The target is the antitoxin epsilon/PezA domain-containing protein from Enterococcus.

Target sequence: MDYKIDYELTAKIEIINEFSYGIYNRLLNYILNNGIDKNGSNLYSAILSTLRRMLSIDLFSYNRGELDKMLIYWKNMNQYINEITDKVKTQPV

Starting nanobody binder, numbered sequentially along its chain: EVQLVESGGGLVQPGRSLTLSCAASGFTSSISVTGWYRQAPGKQRELVAAILFGLTHYIDSVRGRFTISRDNAKNSIYLQMNSLRPEDTALYYCARLGKSRGSDPEKLYWGQGTQVTVSS

Computed backbone of the complex, before any changes:
């Protein structure tokens, strides 16, 4: 009956994707650039594998309440990862 | 100096629960991955669960039974272990990637372990 595109829902999904893919790439680059030993790499790889699985989820299958919760989590994660990447950029001399 | 101190291990019957705690001290301000590993006699140490902020990872054999959590105010992580099985018997280690000084490279630090024994 109603074929209208829900622009608010679509915009929310786009924001979630921007955060999640961006976080994955930054965390991967953090691991690659910091010379972490094998055991440390294993610990980070476990987190990356979970993140990669979350990137494969069909966000259009979720309702608004679920997407709102996901947006909050990704916003908080984005802030956290930015702090890590900022520390890497400010190399001690 | 950096320290990780585990506690909460013990001897329990199958189907029971335990909570492991890991208190961290001496780390500089950084954001790092923390996790629990376990080593059964004669086996290699294996990752059980990991946490970075709100993102968690579990191995398949514990998913749905174990829950990792972090309390930043107490600088501690926890492992809630429910529905324990004999195969969960192991020495459990807390591990954290971090630094003691801001100029140091990231390093993985280990606790000394706490024994969990699940036996009837």

All structures and binding outcomes here come from computation, not measurement.

## Variant 1: L97V

The L97V form of the binder is predicted to grip the target more tightly than the starting design. In CDR3, leucine rests against target Y44, while the shorter valine meets both Y44 and G40. Binder L47 and L52 gain contacts with target L43 and Y44, respectively, although binder Y37 loses its hydrogen bond to target N42. The smaller side chain may let the surfaces settle together. This variant becomes the incumbent.

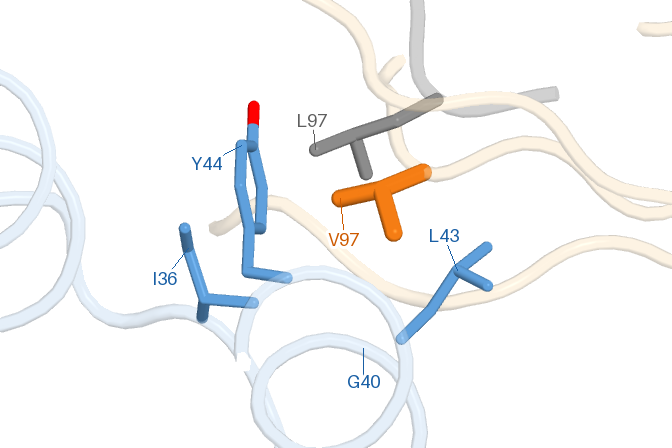
L97V is shown with the old side chain in gray, the new one in orange, and target I36, G40, L43 and Y44 in blue. In every panel, a dashed line is a polar contact in that particular model; only those that persist from model to model count as bonds in the text.

## Variant 2: S30L, L52V and K107I

When S30L, L52V and K107I are introduced into the incumbent, predicted binding declines sharply. Beforehand, binder L52 lies against target L27, Y44 and I47, binder K107 meets target D37, and binder S30 only grazes the surface. The variant cannot be placed reliably on the target. Shortening a hydrophobic anchor or removing a positive charge beside an aspartate could each be costly, but their effects are not separated.

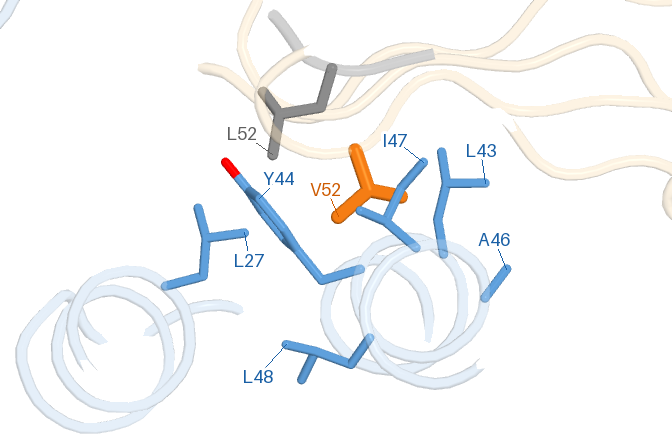
L52V is overlaid on the earlier pose, near target L27, Y44 and I47.

## Variant 3: S30R, F53V and P105R

With S30R, F53V and P105R, the design is expected to bind better than the incumbent. In CDR2, valine keeps phenylalanine's contacts with target M77 and Y80 but gives up I81 and I84, and binder L52 now reaches target I84. Binder R30 finds no stable partner, and R105 only brushes target G35 and D37. No single substitution can be credited, and all three are carried forward.

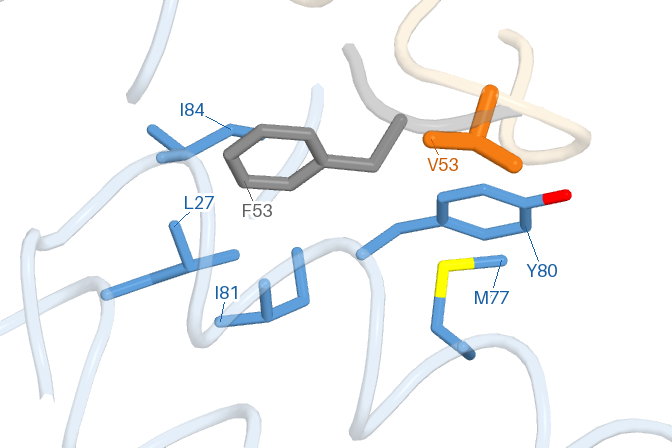
F53V is shown with target L27, M77, Y80, I81 and I84.

## Variant 4: V33I, V53G and R105P

The form carrying V33I, V53G and R105P is modelled to hold the target less tightly than the incumbent. Binder I33 adds a contact with target I47, but G53 largely releases target M77 and Y80, and P105 has no lasting contact. Binder L55, V97 and E106 also lose packing. These losses may outweigh the gains, which include a salt bridge from binder R30 to target E83.

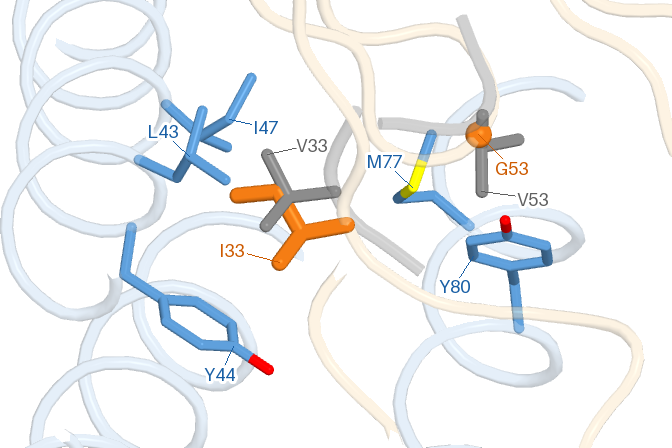
V33I and V53G are shown with target L43, Y44, I47, M77 and Y80.

## Variant 5: L108R

When L108R enters the incumbent, computed binding declines. This CDR3 leucine sits against target N39. Arginine keeps that contact and adds hydrogen bonds to the asparagine and its backbone, while binder H57 gains one to target T50. The contacts do not explain the decline, although partly burying a charge may cost more than the new bonds return.

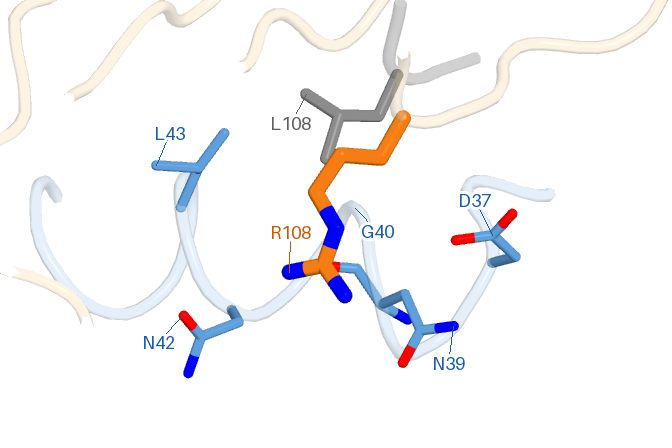
L108R is shown with target D37, N39, G40, N42 and L43.

## Variant 6: S32V

S32V is predicted to make a far poorer binder than the incumbent. The CDR1 serine lies at the edge of target Y44, and valine makes no persistent contact. So small a contact change does not account for the outcome. The loop may need a small polar residue here.

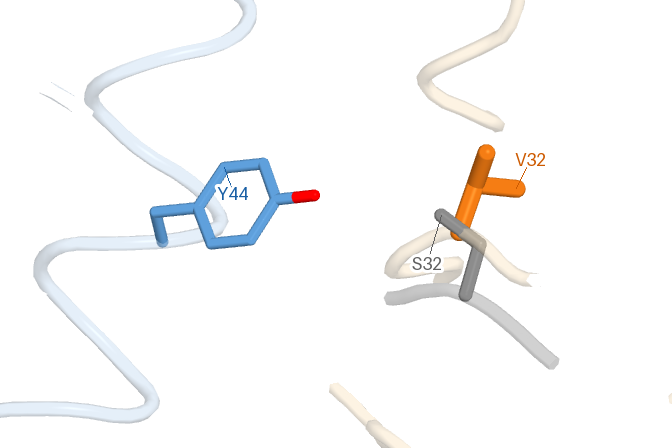
S32V is shown beside target Y44.

## Variant 7: L55G

The L55G form is expected to grip the target far less tightly than the incumbent. In CDR2, leucine occupies a hydrophobic patch formed by target I47, L51, M54 and M77. Glycine has no side chain to fill that space, and no dependable binding arrangement emerges, which suggests that the leucine is an anchor.

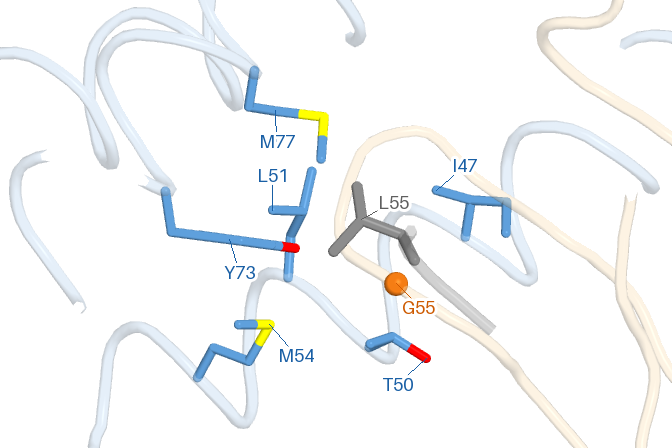
L55G is overlaid on the earlier pose, near target I47, L51, M54 and M77.

## Variant 8: L55D

When L55D is introduced into the incumbent, predicted binding falls steeply. Aspartate offers a short, charged side chain to the nonpolar patch that leucine covers, and the binder's placement is again uncertain. Together with the glycine result, this points to a need for hydrophobic bulk at binder position 55.

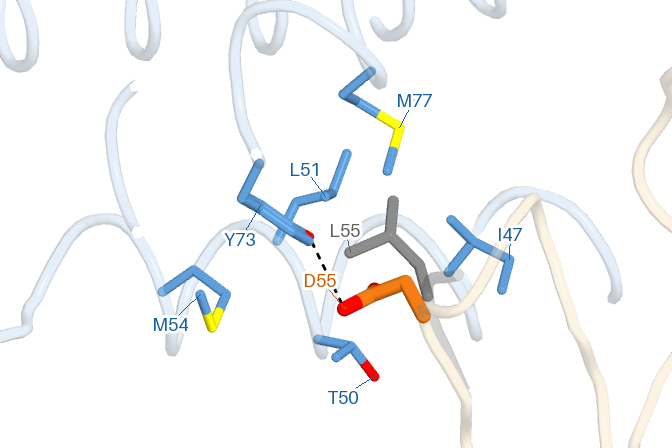
L55D is shown with target I47, T50, L51, M54, Y73 and M77.

## Variant 9: V97L

V97L gives a binder computed to be on par with the incumbent. The restored leucine keeps target G40 and Y44 and adds L43. Binder Y37 and E106 gain hydrogen bonds to target N42 and Y44, respectively, while binder A50 loses target I47. Valine's earlier advantage thus appears to depend on the surrounding sequence. The incumbent keeps V97.

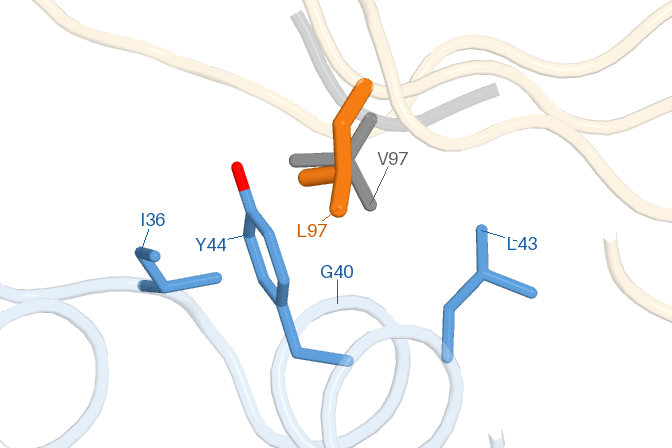
V97L is shown with target I36, G40, L43 and Y44.

## Variant 10: G35I

The G35I form is predicted to hold the target much more weakly than the incumbent. Binder G35, in CDR1, makes only glancing contact with target L43, and with isoleucine the complex cannot be modelled with confidence. A branched side chain may crowd the interface or disturb the nanobody's own fold.

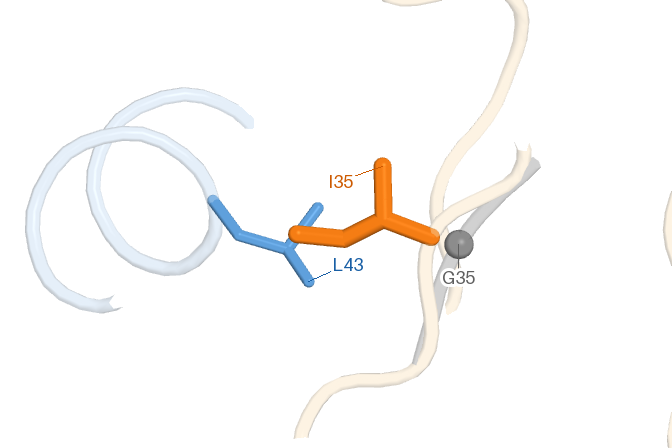
G35I is overlaid on the earlier pose, beside target L43.

## Variant 11: G54P, R101S and E106A

When G54P, R101S and E106A enter the incumbent, modelled binding drops sharply. Alanine removes the hydrogen bond and packing between binder E106 and target Y30. Proline sits closer to target Y73 and M77 than glycine does, but neighbouring binder V53 loses M77. Binder position 101 has no regular partner in either form. The lost bond and a stiffened CDR2 are both plausible causes.

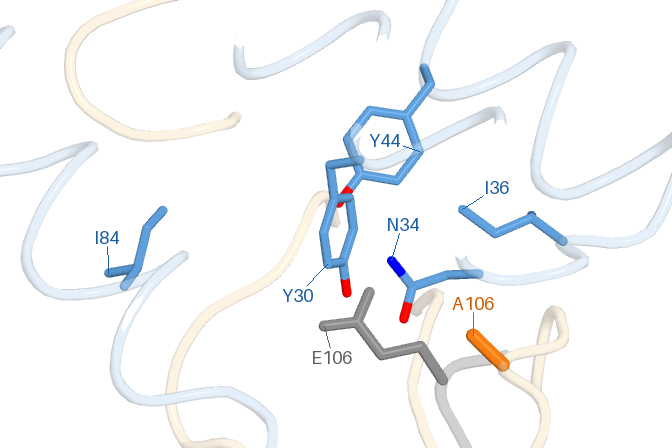
E106A is shown with target Y30, N34, I36, Y44 and I84.

## Variant 12: T34M

T34M is expected to yield a better binder than the incumbent. Threonine and methionine alike only skim target L43, and the new contacts arise elsewhere in CDR1. Binder R30 forms a salt bridge with target E83, and binder S32 forms a hydrogen bond with target Y44. Methionine may act indirectly by positioning the loop. This variant becomes the incumbent.

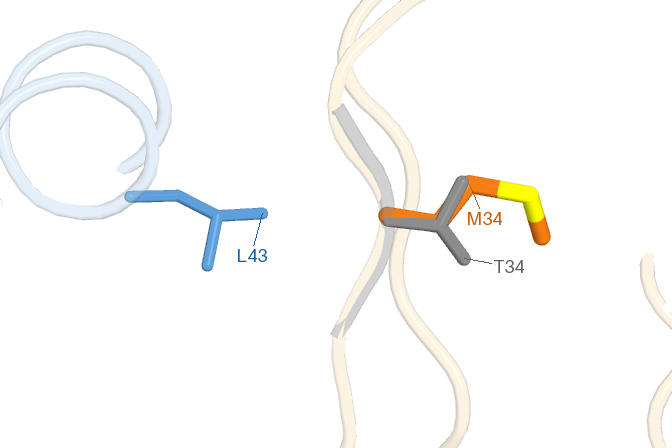
T34M is shown beside target L43.

## Variant 13: R30N

The R30N form is computed to grip the target far less tightly than the incumbent. The salt bridge to target E83 disappears, and asparagine finds no steady replacement. Being neutral and shorter, it probably lacks both the charge and the reach needed to pair with this glutamate.

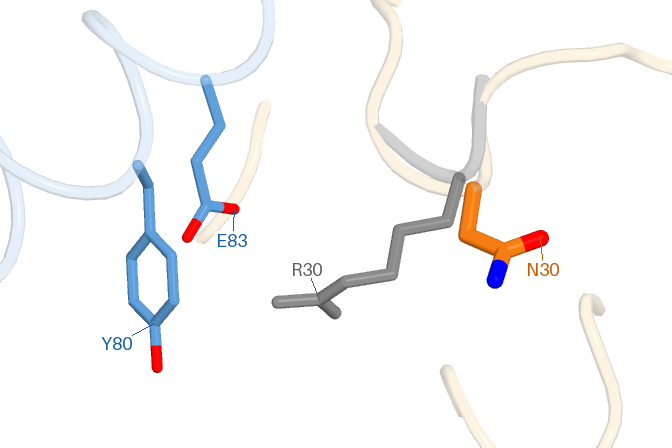
R30N is shown with target Y80 and E83.

## Variant 14: E106P

When E106P is introduced into the incumbent, predicted binding declines. The CDR3 glutamate hydrogen-bonds to target Y30, rests against I36 and makes a backbone-to-backbone hydrogen bond with D37. Proline contacts target N34 and I36 but makes neither bond. It has no carboxylate or backbone amide hydrogen, and its packing apparently does not compensate.

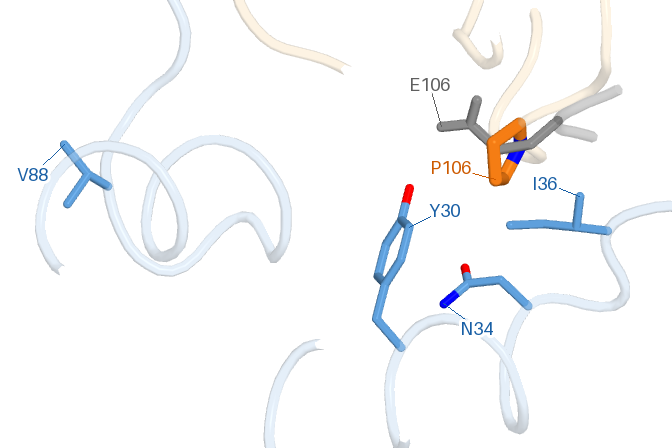
E106P is shown with target Y30, N34, I36 and V88.

## Variant 15: I31L

I31L is modelled to give a poorer binder than the incumbent. Isoleucine lies against target Y80, E83 and I84, whereas leucine shifts to target Y30, I84 and T85. Binder R30 trades its salt bridge for contact with target I84, binder S32 loses its hydrogen bond, and binder L52 loses target I84. A change in branching alone seems enough to reposition CDR1.

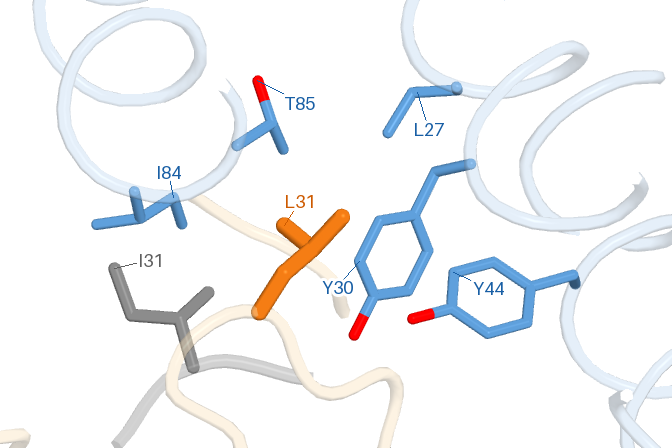
I31L is shown with the old binder overlaid on the new pose, near target Y30, I84 and T85.

## Variant 16: R30S

The R30S form is predicted to hold the target far less tightly than the incumbent. Serine, the starting residue, loses the salt bridge to target E83. Binder I31 also loses target Y80, and binder S32 and L108 lose hydrogen bonds to target Y44 and D37, respectively. Together with R30N, this suggests that the incumbent's interface has come to depend on the arginine.

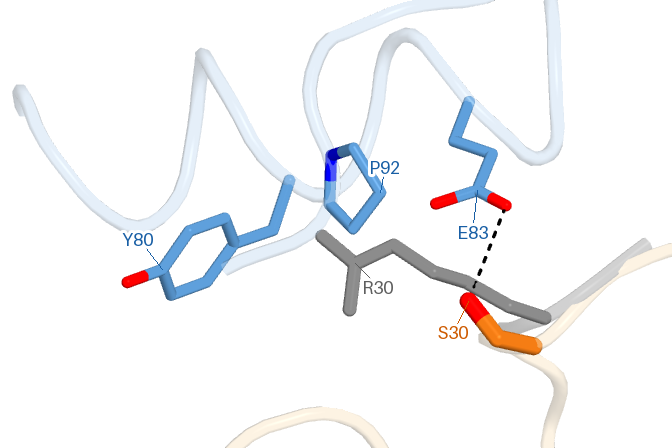
R30S is shown with target Y80, E83 and P92.

## Variant 17: G54P, R105E and E106D

When G54P, R105E and E106D enter the incumbent, computed binding declines steeply. Binder D106 retains target Y30 and I36 but loses the backbone bond to D37, and E105 places a negative charge near that acidic target residue. Binder P54 again meets target Y73 and M77. Elsewhere, binder S32 and L52 lose target Y44 and binder A50 loses target I47, although binder Y37 bonds to target N42. Both variants containing G54P fare badly, but neither isolates it.

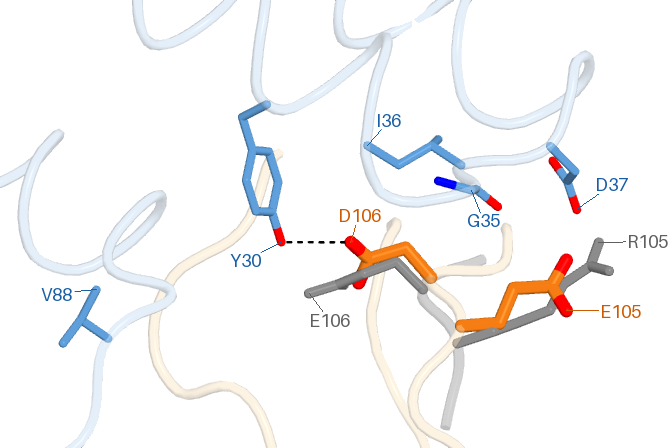
E106D and R105E are shown with target Y30, G35, I36 and D37.

## Variant 18: E106Y

E106Y is expected to make a weaker binder than the incumbent. Tyrosine preserves the contact with target I36 and the backbone bond to D37, but loses the hydrogen bond to target Y30. Proline also loses that bond, so the glutamate's carboxylate appears to contribute in its own right.

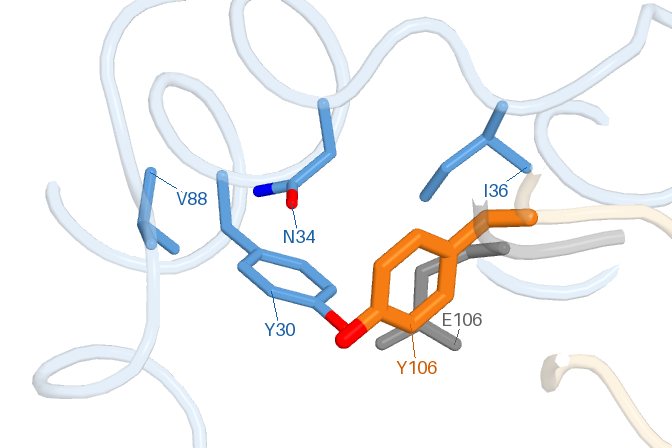
E106Y is shown with target Y30, N34, I36 and V88.

## Variant 19: L108R

The L108R form, now in the background containing M34, is predicted to grip the target far less tightly than the incumbent. Leucine contacts target N39 and G40 and bonds through its backbone to D37. Arginine keeps the packing, reaches target L43 and hydrogen-bonds to N42 and the N39 backbone. However, the D37 bond is lost, as is the contact between binder L52 and target I84. In both backgrounds arginine adds hydrogen bonds yet fares worse, consistent with a cost for confining a large charged group here.

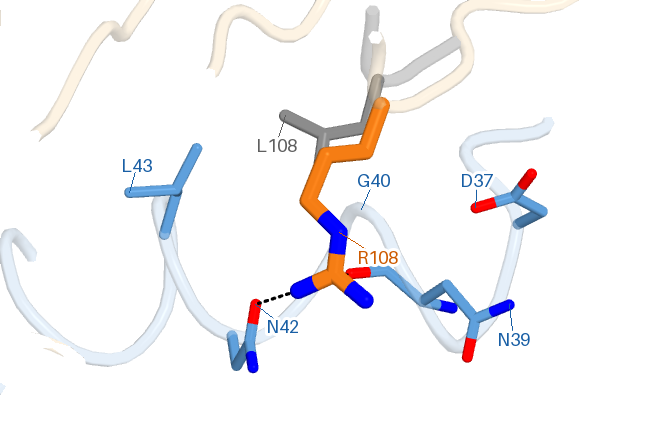
L108R is shown among target D37, N39, G40, N42 and L43.

## Final design

The best design overall is variant 12, which carries S30R, T34M, F53V, L97V and P105R. It is predicted to bind far better than the starting design, and its interface is modelled with confidence.

Final sequence: EVQLVESGGGLVQPGRSLTLSCAASGFTSRISVMGWYRQAPGKQRELVAAILVGLTHYIDSVRGRFTISRDNAKNSIYLQMNSLRPEDTALYYCARVGKSRGSDREKLYWGQGTQVTVSS

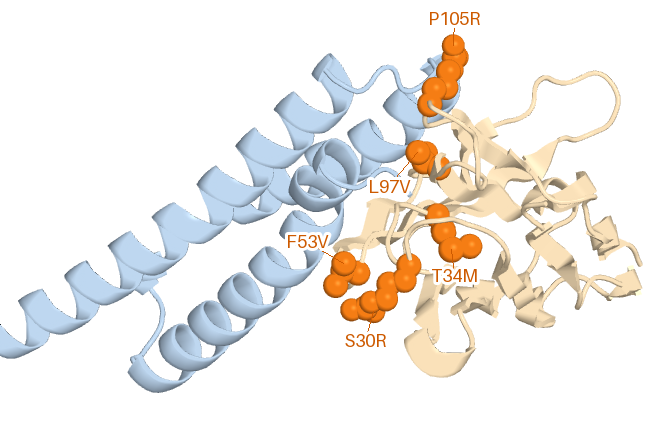
The whole final complex is shown with the target in pale blue, the binder in pale orange, and side chains that differ from the start as orange spheres.

## What the target wants from a binder

The predictions favor a hydrophobic core laid across the target's helices. Binder L55 covers target I47, L51, M54 and M77, and binder L52 spans target L27, Y44, I47 and I84, although only L55 is tested alone. Binder V33 and V53 extend this surface. Isoleucine is preferred to leucine at binder position 31, while position 97 accepts valine or leucine.

Around that core, the predictions favor specific polar pairs: binder R30 with target E83, binder S32 with target Y44, and binder E106 with target Y30. The backbones of binder E106 and L108 also bond to target D37. Methionine is favored at binder position 34, apparently for its support of CDR1.

The binder changes to avoid are glycine or aspartate at 55, short neutral residues at 30, branched replacements for S32 or G35, proline or tyrosine at 106, and arginine at 108. Additional hydrogen bonds alone do not ensure better predicted binding, and residues with little direct target contact can still matter greatly.